# Side-chain swaps in a minibinder against a Paenibacillus phosphatase-domain protein

The target was a tyrosine-specific protein phosphatase domain-containing protein from an unclassified Paenibacillus.

Target sequence: MSFMASGEFDKMGKPGDVLTAANRDMVDSPSAYVKLFDMMLDPASAALVQHCTAGKDRTGLGSALMLLTLGVPKESVMQDFLLSNKYREAYNKAAVDAMVKQFNLTDENAIEVIKALMDVRPEYINAAFDEMAKKYGSIQGFLEKGLGLSKDEQAKLKRMYLE

Starting binder sequence: GNYESLDARVIGKNYKDVIRRLRRVEDRLREINRQLREARGDKERIKEVIREFERAMREAGIPVLNFDEDEDYYPEGGPIEINIPVRPVRRQ

Predicted complex (target, then binder):
Amino acid sequence: MSFMASGEFDKMGKPGDVLTAANRDMVDSPSAYVKLFDMMLDPASAALVQHCTAGKDRTGLGSALMLLTLGVPKESVMQDFLLSNKYREAYNKAAVDAMVKQFNLTDENAIEVIKALMDVRPEYINAAFDEMAKKYGSIQGFLEKGLGLSKDEQAKLKRMYLE
Amino acid sequence: GNYESLDARVIGKNYKDVIRRLRRVEDRLREINRQLREARGDKERIKEVIREFERAMREAGIPVLNFDEDEDYYPEGGPIEINIPVRPVRRQ
């Protein structure tokens, strides 16, 4: 993030590298998602809200994990993840345009890096899924071993949220 | 300034119940969005407005998970985007 503040976009790798790596890191350090599921399992809670000020990626993965535990097919989870682009379209365009002007960018790679930071892209969440498979054998393995979310707890969540 | 907005997502055991709860704080959420726009560039005011958002959610019975442990990184006064990404409970 310091490279973005200083305008050193060439040090941020290829377009999408930053958020692809960030999604892997969320899998590697998953404590916030452990807390997310603890809150979902609480029978006194009718709902919960998750938020982050730095963007859409941590909440996006959180929503994806919630949907997966409820049995939503991975393809539908991907479509839900990508909906942020539609809802943020005008905001993202304005943000990209402003940064291009602020830093007087003419370098096509730098502009594409900025666009990728504002978007959600399939490679971001797929990097998280790949990291789950690498470290835990599967998405299910990550839920059970990485998050400590037992099959019984997953069945409980389905009963609580799906009828 | 930063070109980011608060991304807030709500999930609940019953879609109609979630909507009902959000409606109870609807006017507060509109005012929160207005205050966030006015607070652009004022990090301490932004923090106050986000705390008010969290209070509104809790008063509606919606517990809050805030992913940001770094309180120095707050949005530049954009609208709060509330997503209900799933209707996990279907009434038959």

All structures and effects described here were predicted, and none was measured.

(1) The first candidate carried the binder swaps p.Glu4Arg/Ser5Thr/Ile50Val. Glu4 and Ser5 had made backbone hydrogen bonds to target Tyr91, Ser5 also bonded to target Arg88, and Ile50 grazed target His51. The predicted effect was neutral, and the starting design stayed. Thr5 held Tyr91 but lost Arg88, while Arg4 only brushed Tyr91. A new salt bridge from binder Arg87 to target Asp80 may have compensated.

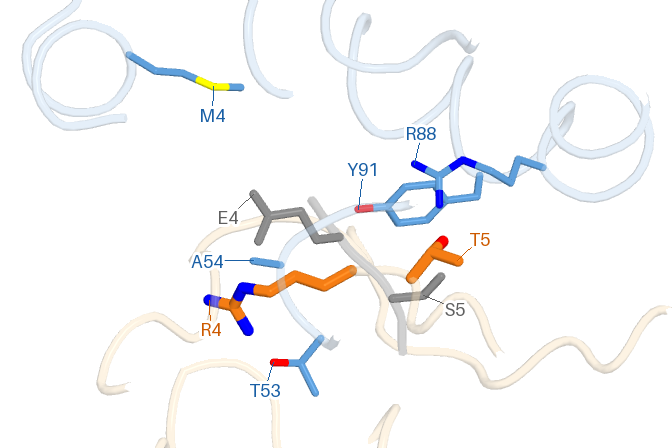
Swaps p.Glu4Arg/Ser5Thr near target Arg88 and Tyr91, with old side chains gray, new ones orange and target residues blue. Each close-up shows one of several predicted models, with close polar atoms joined by dashes; the text follows the consensus of the predictions, so the two can differ.

(2) Next came p.Phe67Leu/Asp68Glu/Asn83Glu. Loop residue Phe67 had lain against target Ala32, Tyr33, Gln50, Cys52, Arg58 and Thr59. Asp68 bonded to target Thr53 and paired with Arg58, while Asn83 was peripheral. This candidate came out level and was set aside. Leu67 kept much of the packing, and Glu68 traded the Thr53 and Arg58 links for the target's Ala54 backbone, suggesting some tolerance in this loop.

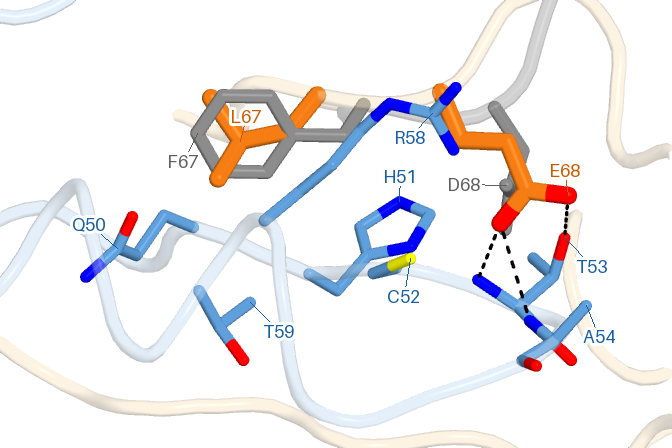
Swaps p.Phe67Leu/Asp68Glu beside target Thr53, Ala54 and Arg58.

(3) The swap p.Leu6Ile altered a first-strand residue that had rested on target His51 and Thr53. It gave a predicted gain and was kept. Ile6 touched only Thr53, so contacts did not explain the result, although β-branched side chains generally suit strands.

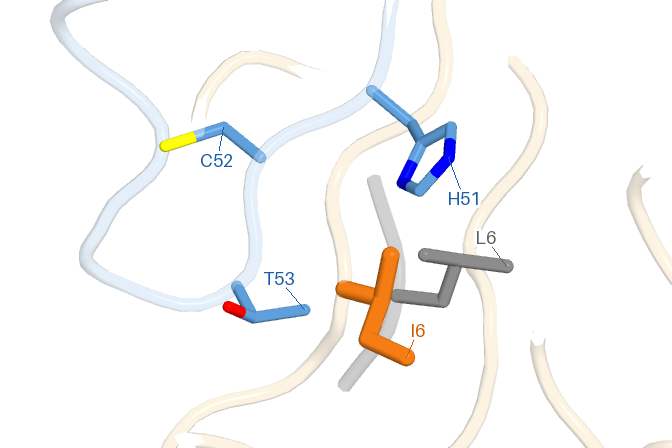
Swap p.Leu6Ile beside target His51 and Thr53.

(4) In p.Ile6Leu/Ile62Gly, the outgoing Ile6 had touched target Thr53, and loop residue Ile62 had covered target Ala47, Leu48 and Val49. A large predicted loss followed, with no reliable binding pose. Because the starting design had docked with Leu6, this pointed to Gly62, which presumably removed hydrophobic cover and loosened the loop.

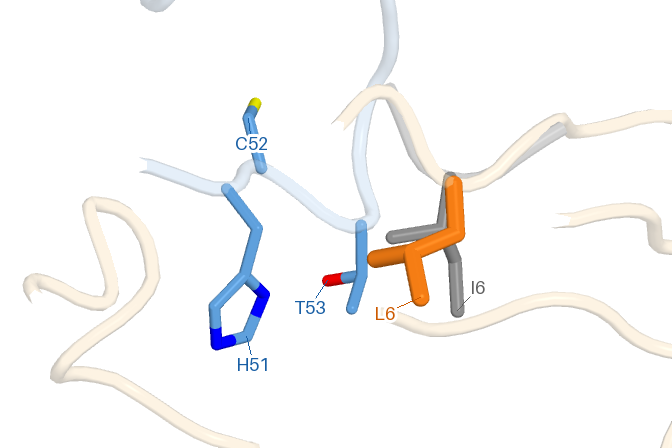
Swap p.Ile6Leu with target His51, Cys52 and Thr53.

(5) The swap p.Lys13Arg replaced a loop lysine that had bonded to the target's Ser45 and Ala46 backbone and leaned on Met160 and Tyr161. The predicted effect was positive, making this the best design so far. Arg13 preserved those contacts and added the backbone of target Pro43, probably because its guanidinium group can reach several carbonyls at once.

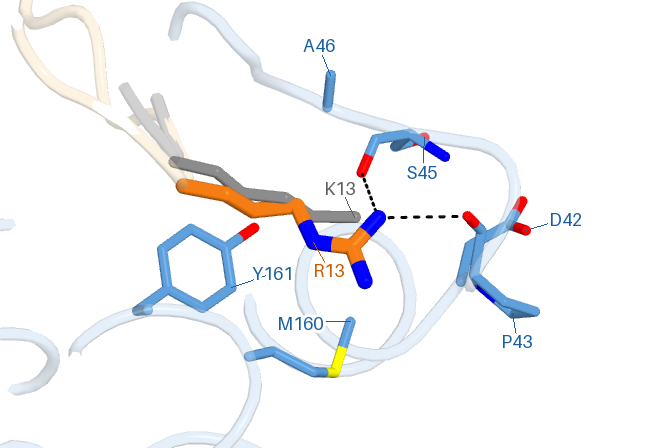
Swap p.Lys13Arg among target Pro43, Ser45, Ala46, Met160 and Tyr161.

(6) This candidate combined p.Glu4Phe/Asp7Asn/Pro85Gln. Glu4 had bonded to target Gly55 and Tyr91, first-strand Asp7 contacted target Cys52, Lys56 and Thr59, and third-strand Pro85 sat on target Ser63 and Met66. It came out far behind in the prediction. Phe4 made no lasting contact, Asn7 left Lys56 and Thr59 for target Arg88, and Gln85 moved to target Tyr87. These shifts alone did not identify the costly swap.

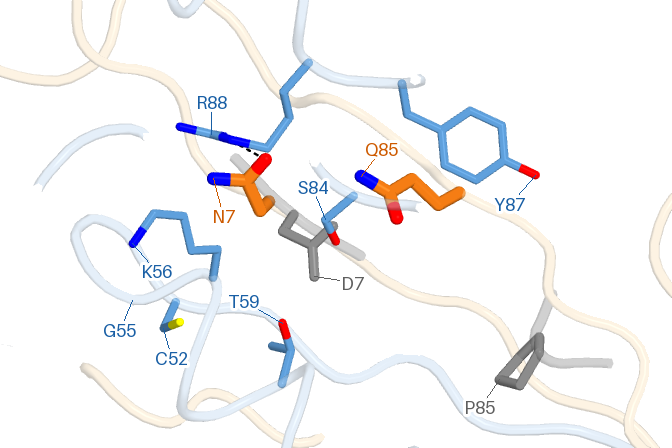
Swaps p.Asp7Asn/Pro85Gln near target Lys56, Thr59, Tyr87 and Arg88.

(7) Before p.Ile6Leu/Ile11Val/Arg13Lys, Ile6 had touched target Thr53, first-strand Ile11 met target Met66 and Tyr161, and Arg13 bonded to the target's Pro43, Ser45 and Ala46 backbone. The predicted effect was strongly negative. Lys13 lost those bonds and Leu6 shifted to target His51, while Val11 retained its partners. Undoing two earlier gains was the likeliest explanation.

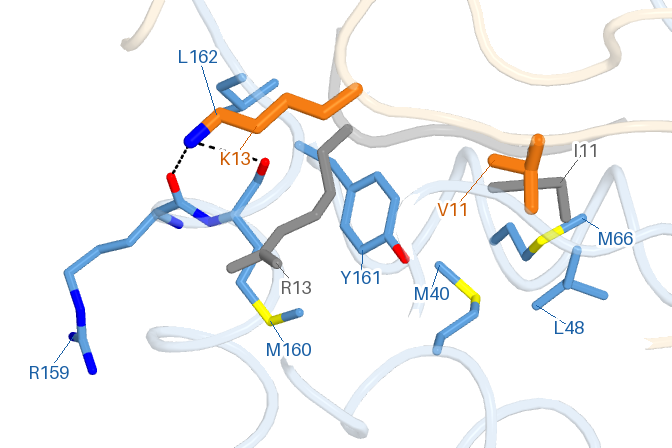
Swaps p.Ile11Val/Arg13Lys near target Leu48, Met66, Met160 and Tyr161.

(8) The pair p.Asn2Arg/Asp7Trp replaced Asn2, which had skimmed target Tyr91, and Asp7, which contacted target Cys52, Lys56 and Thr59. The result was a large predicted loss. Arg2 found no stable partner, Trp7 moved to target Thr53 and Ala54, and binder Ser5 and Ile6 lost contacts. A bulky, uncharged ring may have fitted this polar site poorly, though it was not tested alone.

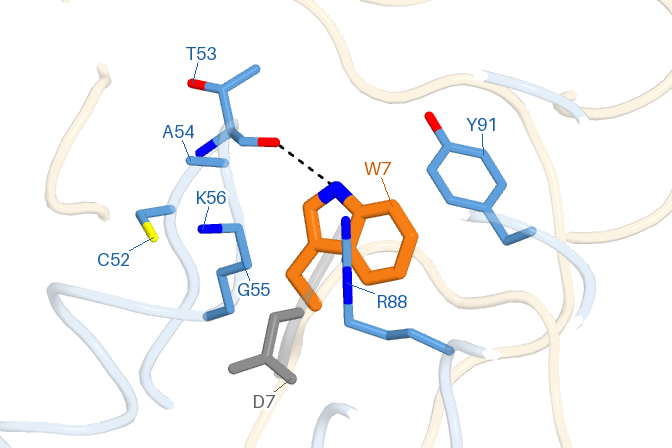
Swap p.Asp7Trp near target Cys52, Thr53, Ala54 and Lys56.

(9) Applied singly, p.Asp7Asn changed the residue that had bonded to target Cys52 and Thr59 and lain against Lys56. The candidate fell far behind in the prediction. Asn7 retained both bonds but lost Lys56. Since the two side chains are similar in size, the negative charge probably mattered near target Lys56 and Arg88, and its removal could also account for candidate 6.

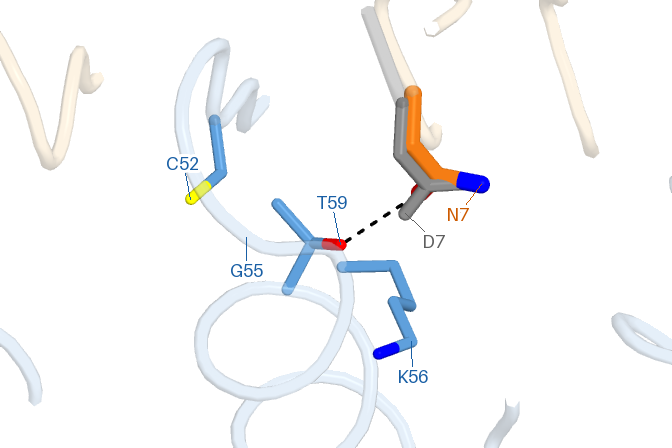
Swap p.Asp7Asn with target Cys52, Gly55, Lys56 and Thr59.

(10) With p.Glu4Ile/Ile11Phe, the binder gave up Glu4, bonded to target Gly55 and Tyr91, and Ile11, seated against target Met66 and Tyr161. The predicted loss was large. Ile4 had no consistent contact, and Phe11 exchanged Tyr161 for target Ser63. The ring may have been too big for that site, but the swaps were not separated.

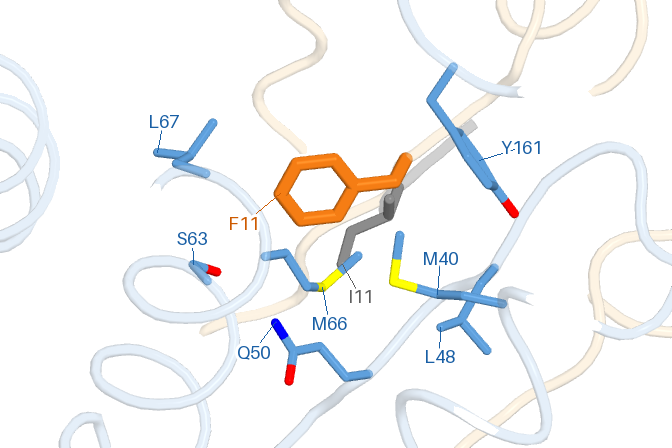
Swap p.Ile11Phe among target Leu48, Ser63, Met66 and Tyr161.

(11) Three charged residues changed in p.Glu54Thr/Asp68Val/Arg90Ile. Helical Glu54 had bonded to target His51, Asp68 engaged target Thr53, Ala54 and Arg58, and Arg90 rested on target Leu162 and Glu163. The predicted effect was severely negative, and no trustworthy pose emerged. Unlike the glutamate tolerated earlier, valine at 68 offered no polar side chain, a plausible cause that was not isolated.

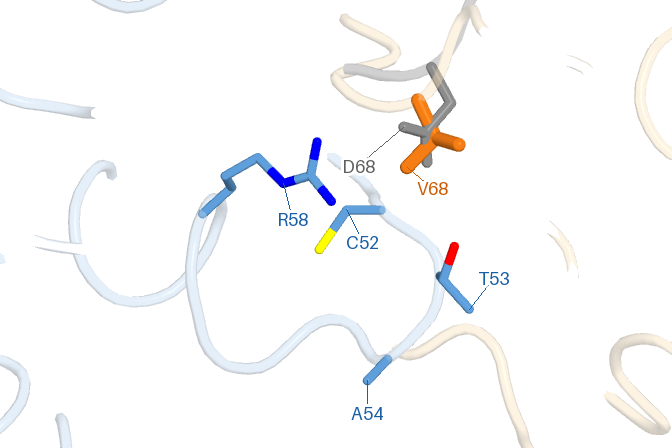
Swap p.Asp68Val beside target Thr53, Ala54 and Arg58.

(12) In p.Pro63Ala/Leu65Phe/Arg87Ile, two swaps fell on the second strand. Pro63 had paired with the backbone of target Val49, and Leu65 contacted target Lys35, Leu36, Met39 and Gln50. Loop residue Arg87 only grazed target Leu67 and its surroundings. The candidate came out ahead in the prediction, and all three swaps were retained. Ala63, which has the amide hydrogen that proline lacks, added a backbone bond to target Ala47 and touched Met39 and Leu48. Phe65 kept the leucine's partners, and Ile87 settled on Leu67. Better strand pairing and hydrophobic packing may both have contributed.

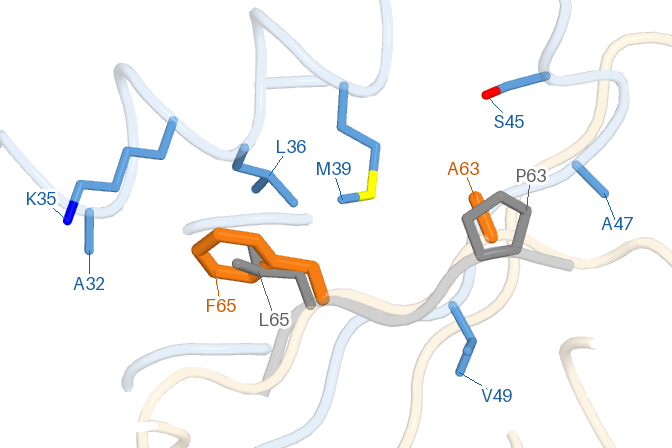
Swaps p.Pro63Ala/Leu65Phe near target Leu36, Met39, Ala47 and Val49.

(13) On this background, p.Asp7Asn replaced an aspartate that had contacted target Lys56 and Thr59. A predicted loss resulted. Asn7 kept both partners, so contacts offered no explanation, but the outcome was again consistent with a role for the charge.

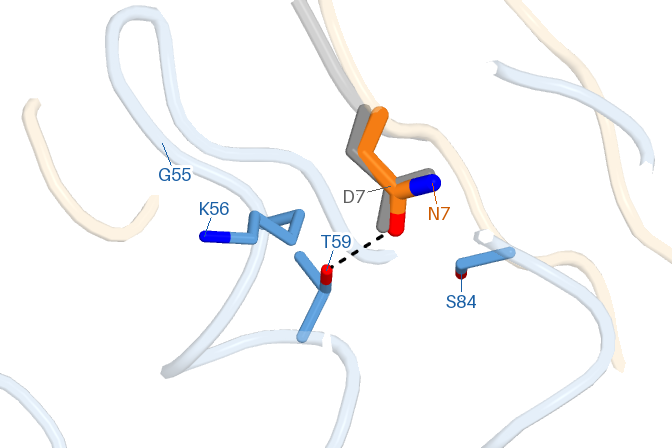
Swap p.Asp7Asn beside target Lys56 and Thr59.

(14) The swaps p.Glu4Phe/Pro85Gln replaced Glu4, which had engaged target Ala54, Gly55 and Tyr91, and Pro85, by then without a lasting contact. The predicted effect was positive, and this became the best design so far. Phe4 kept only the backbone bond to Tyr91, Gln85 lay against target Tyr87, and binder Arg9 and Val89 gained target Ser63 and Tyr161, respectively. Neither swap could be credited alone. Both had appeared in candidate 6, further implicating Asn7 there, although the backgrounds differed.

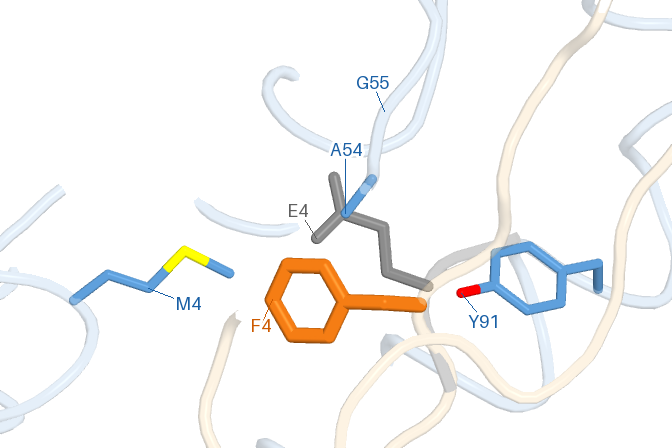
Swap p.Glu4Phe near target Ala54, Gly55 and Tyr91.

(15) The swap p.Ile11Val shortened a side chain that had nestled against target Leu48, Met66 and Tyr161. The prediction was essentially unchanged, and Ile11 stayed. Val11 made the same contacts, suggesting that either β-branched residue fitted and that the reversions had driven the loss in candidate 7.

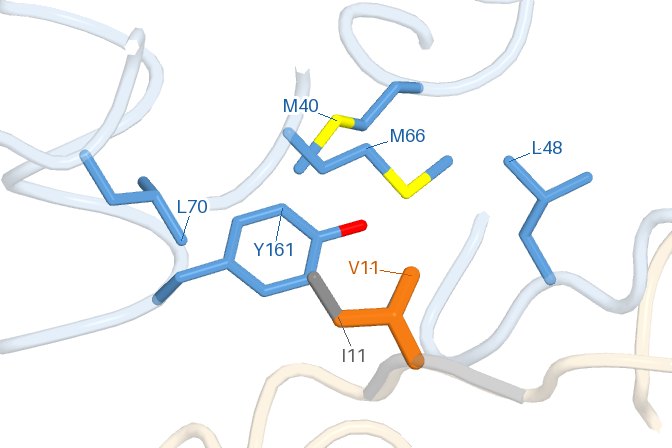
Swap p.Ile11Val among target Leu48, Met66 and Tyr161.

Candidate 14 was the best overall. It carried p.Glu4Phe/Leu6Ile/Lys13Arg/Pro63Ala/Leu65Phe/Pro85Gln/Arg87Ile and came out far ahead of the starting design, with a confidently predicted interface.

Final binder sequence: GNYFSIDARVIGRNYKDVIRRLRRVEDRLREINRQLREARGDKERIKEVIREFERAMREAGIAVFNFDEDEDYYPEGGPIEINIQVIPVRRQ

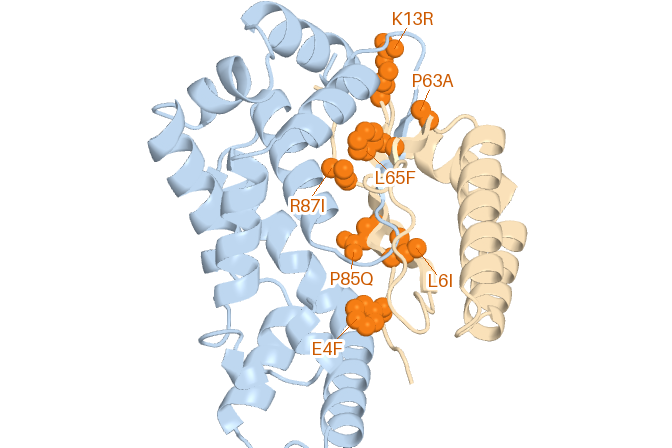
The final complex, with the target pale blue, the binder pale orange and side chains differing from the start as orange spheres.

The predictions favored a binder whose first two strands paired with the target backbone between Ala46 and His51. They preferred isoleucine at binder position 6, isoleucine or valine at 11, and arginine at 13 to reach the target's backbone carbonyls. Aspartate was favored at 7, where it finally lay against target Lys56 and formed a salt bridge with Arg88. Hydrophobic binder residues at 62, 65 and 67 covered the target around Val49, Leu36 and Tyr33, and position 68 tolerated either acidic residue. Ala63, Phe65 and Ile87 were favored as a group, as were Phe4 and Gln85.

The clearest changes to avoid were removing the charge at binder position 7 and placing glycine at 62. Phenylalanine at 11 and the combined loss of charges at 54, 68 and 90 were also disfavored, but only within multiple swaps.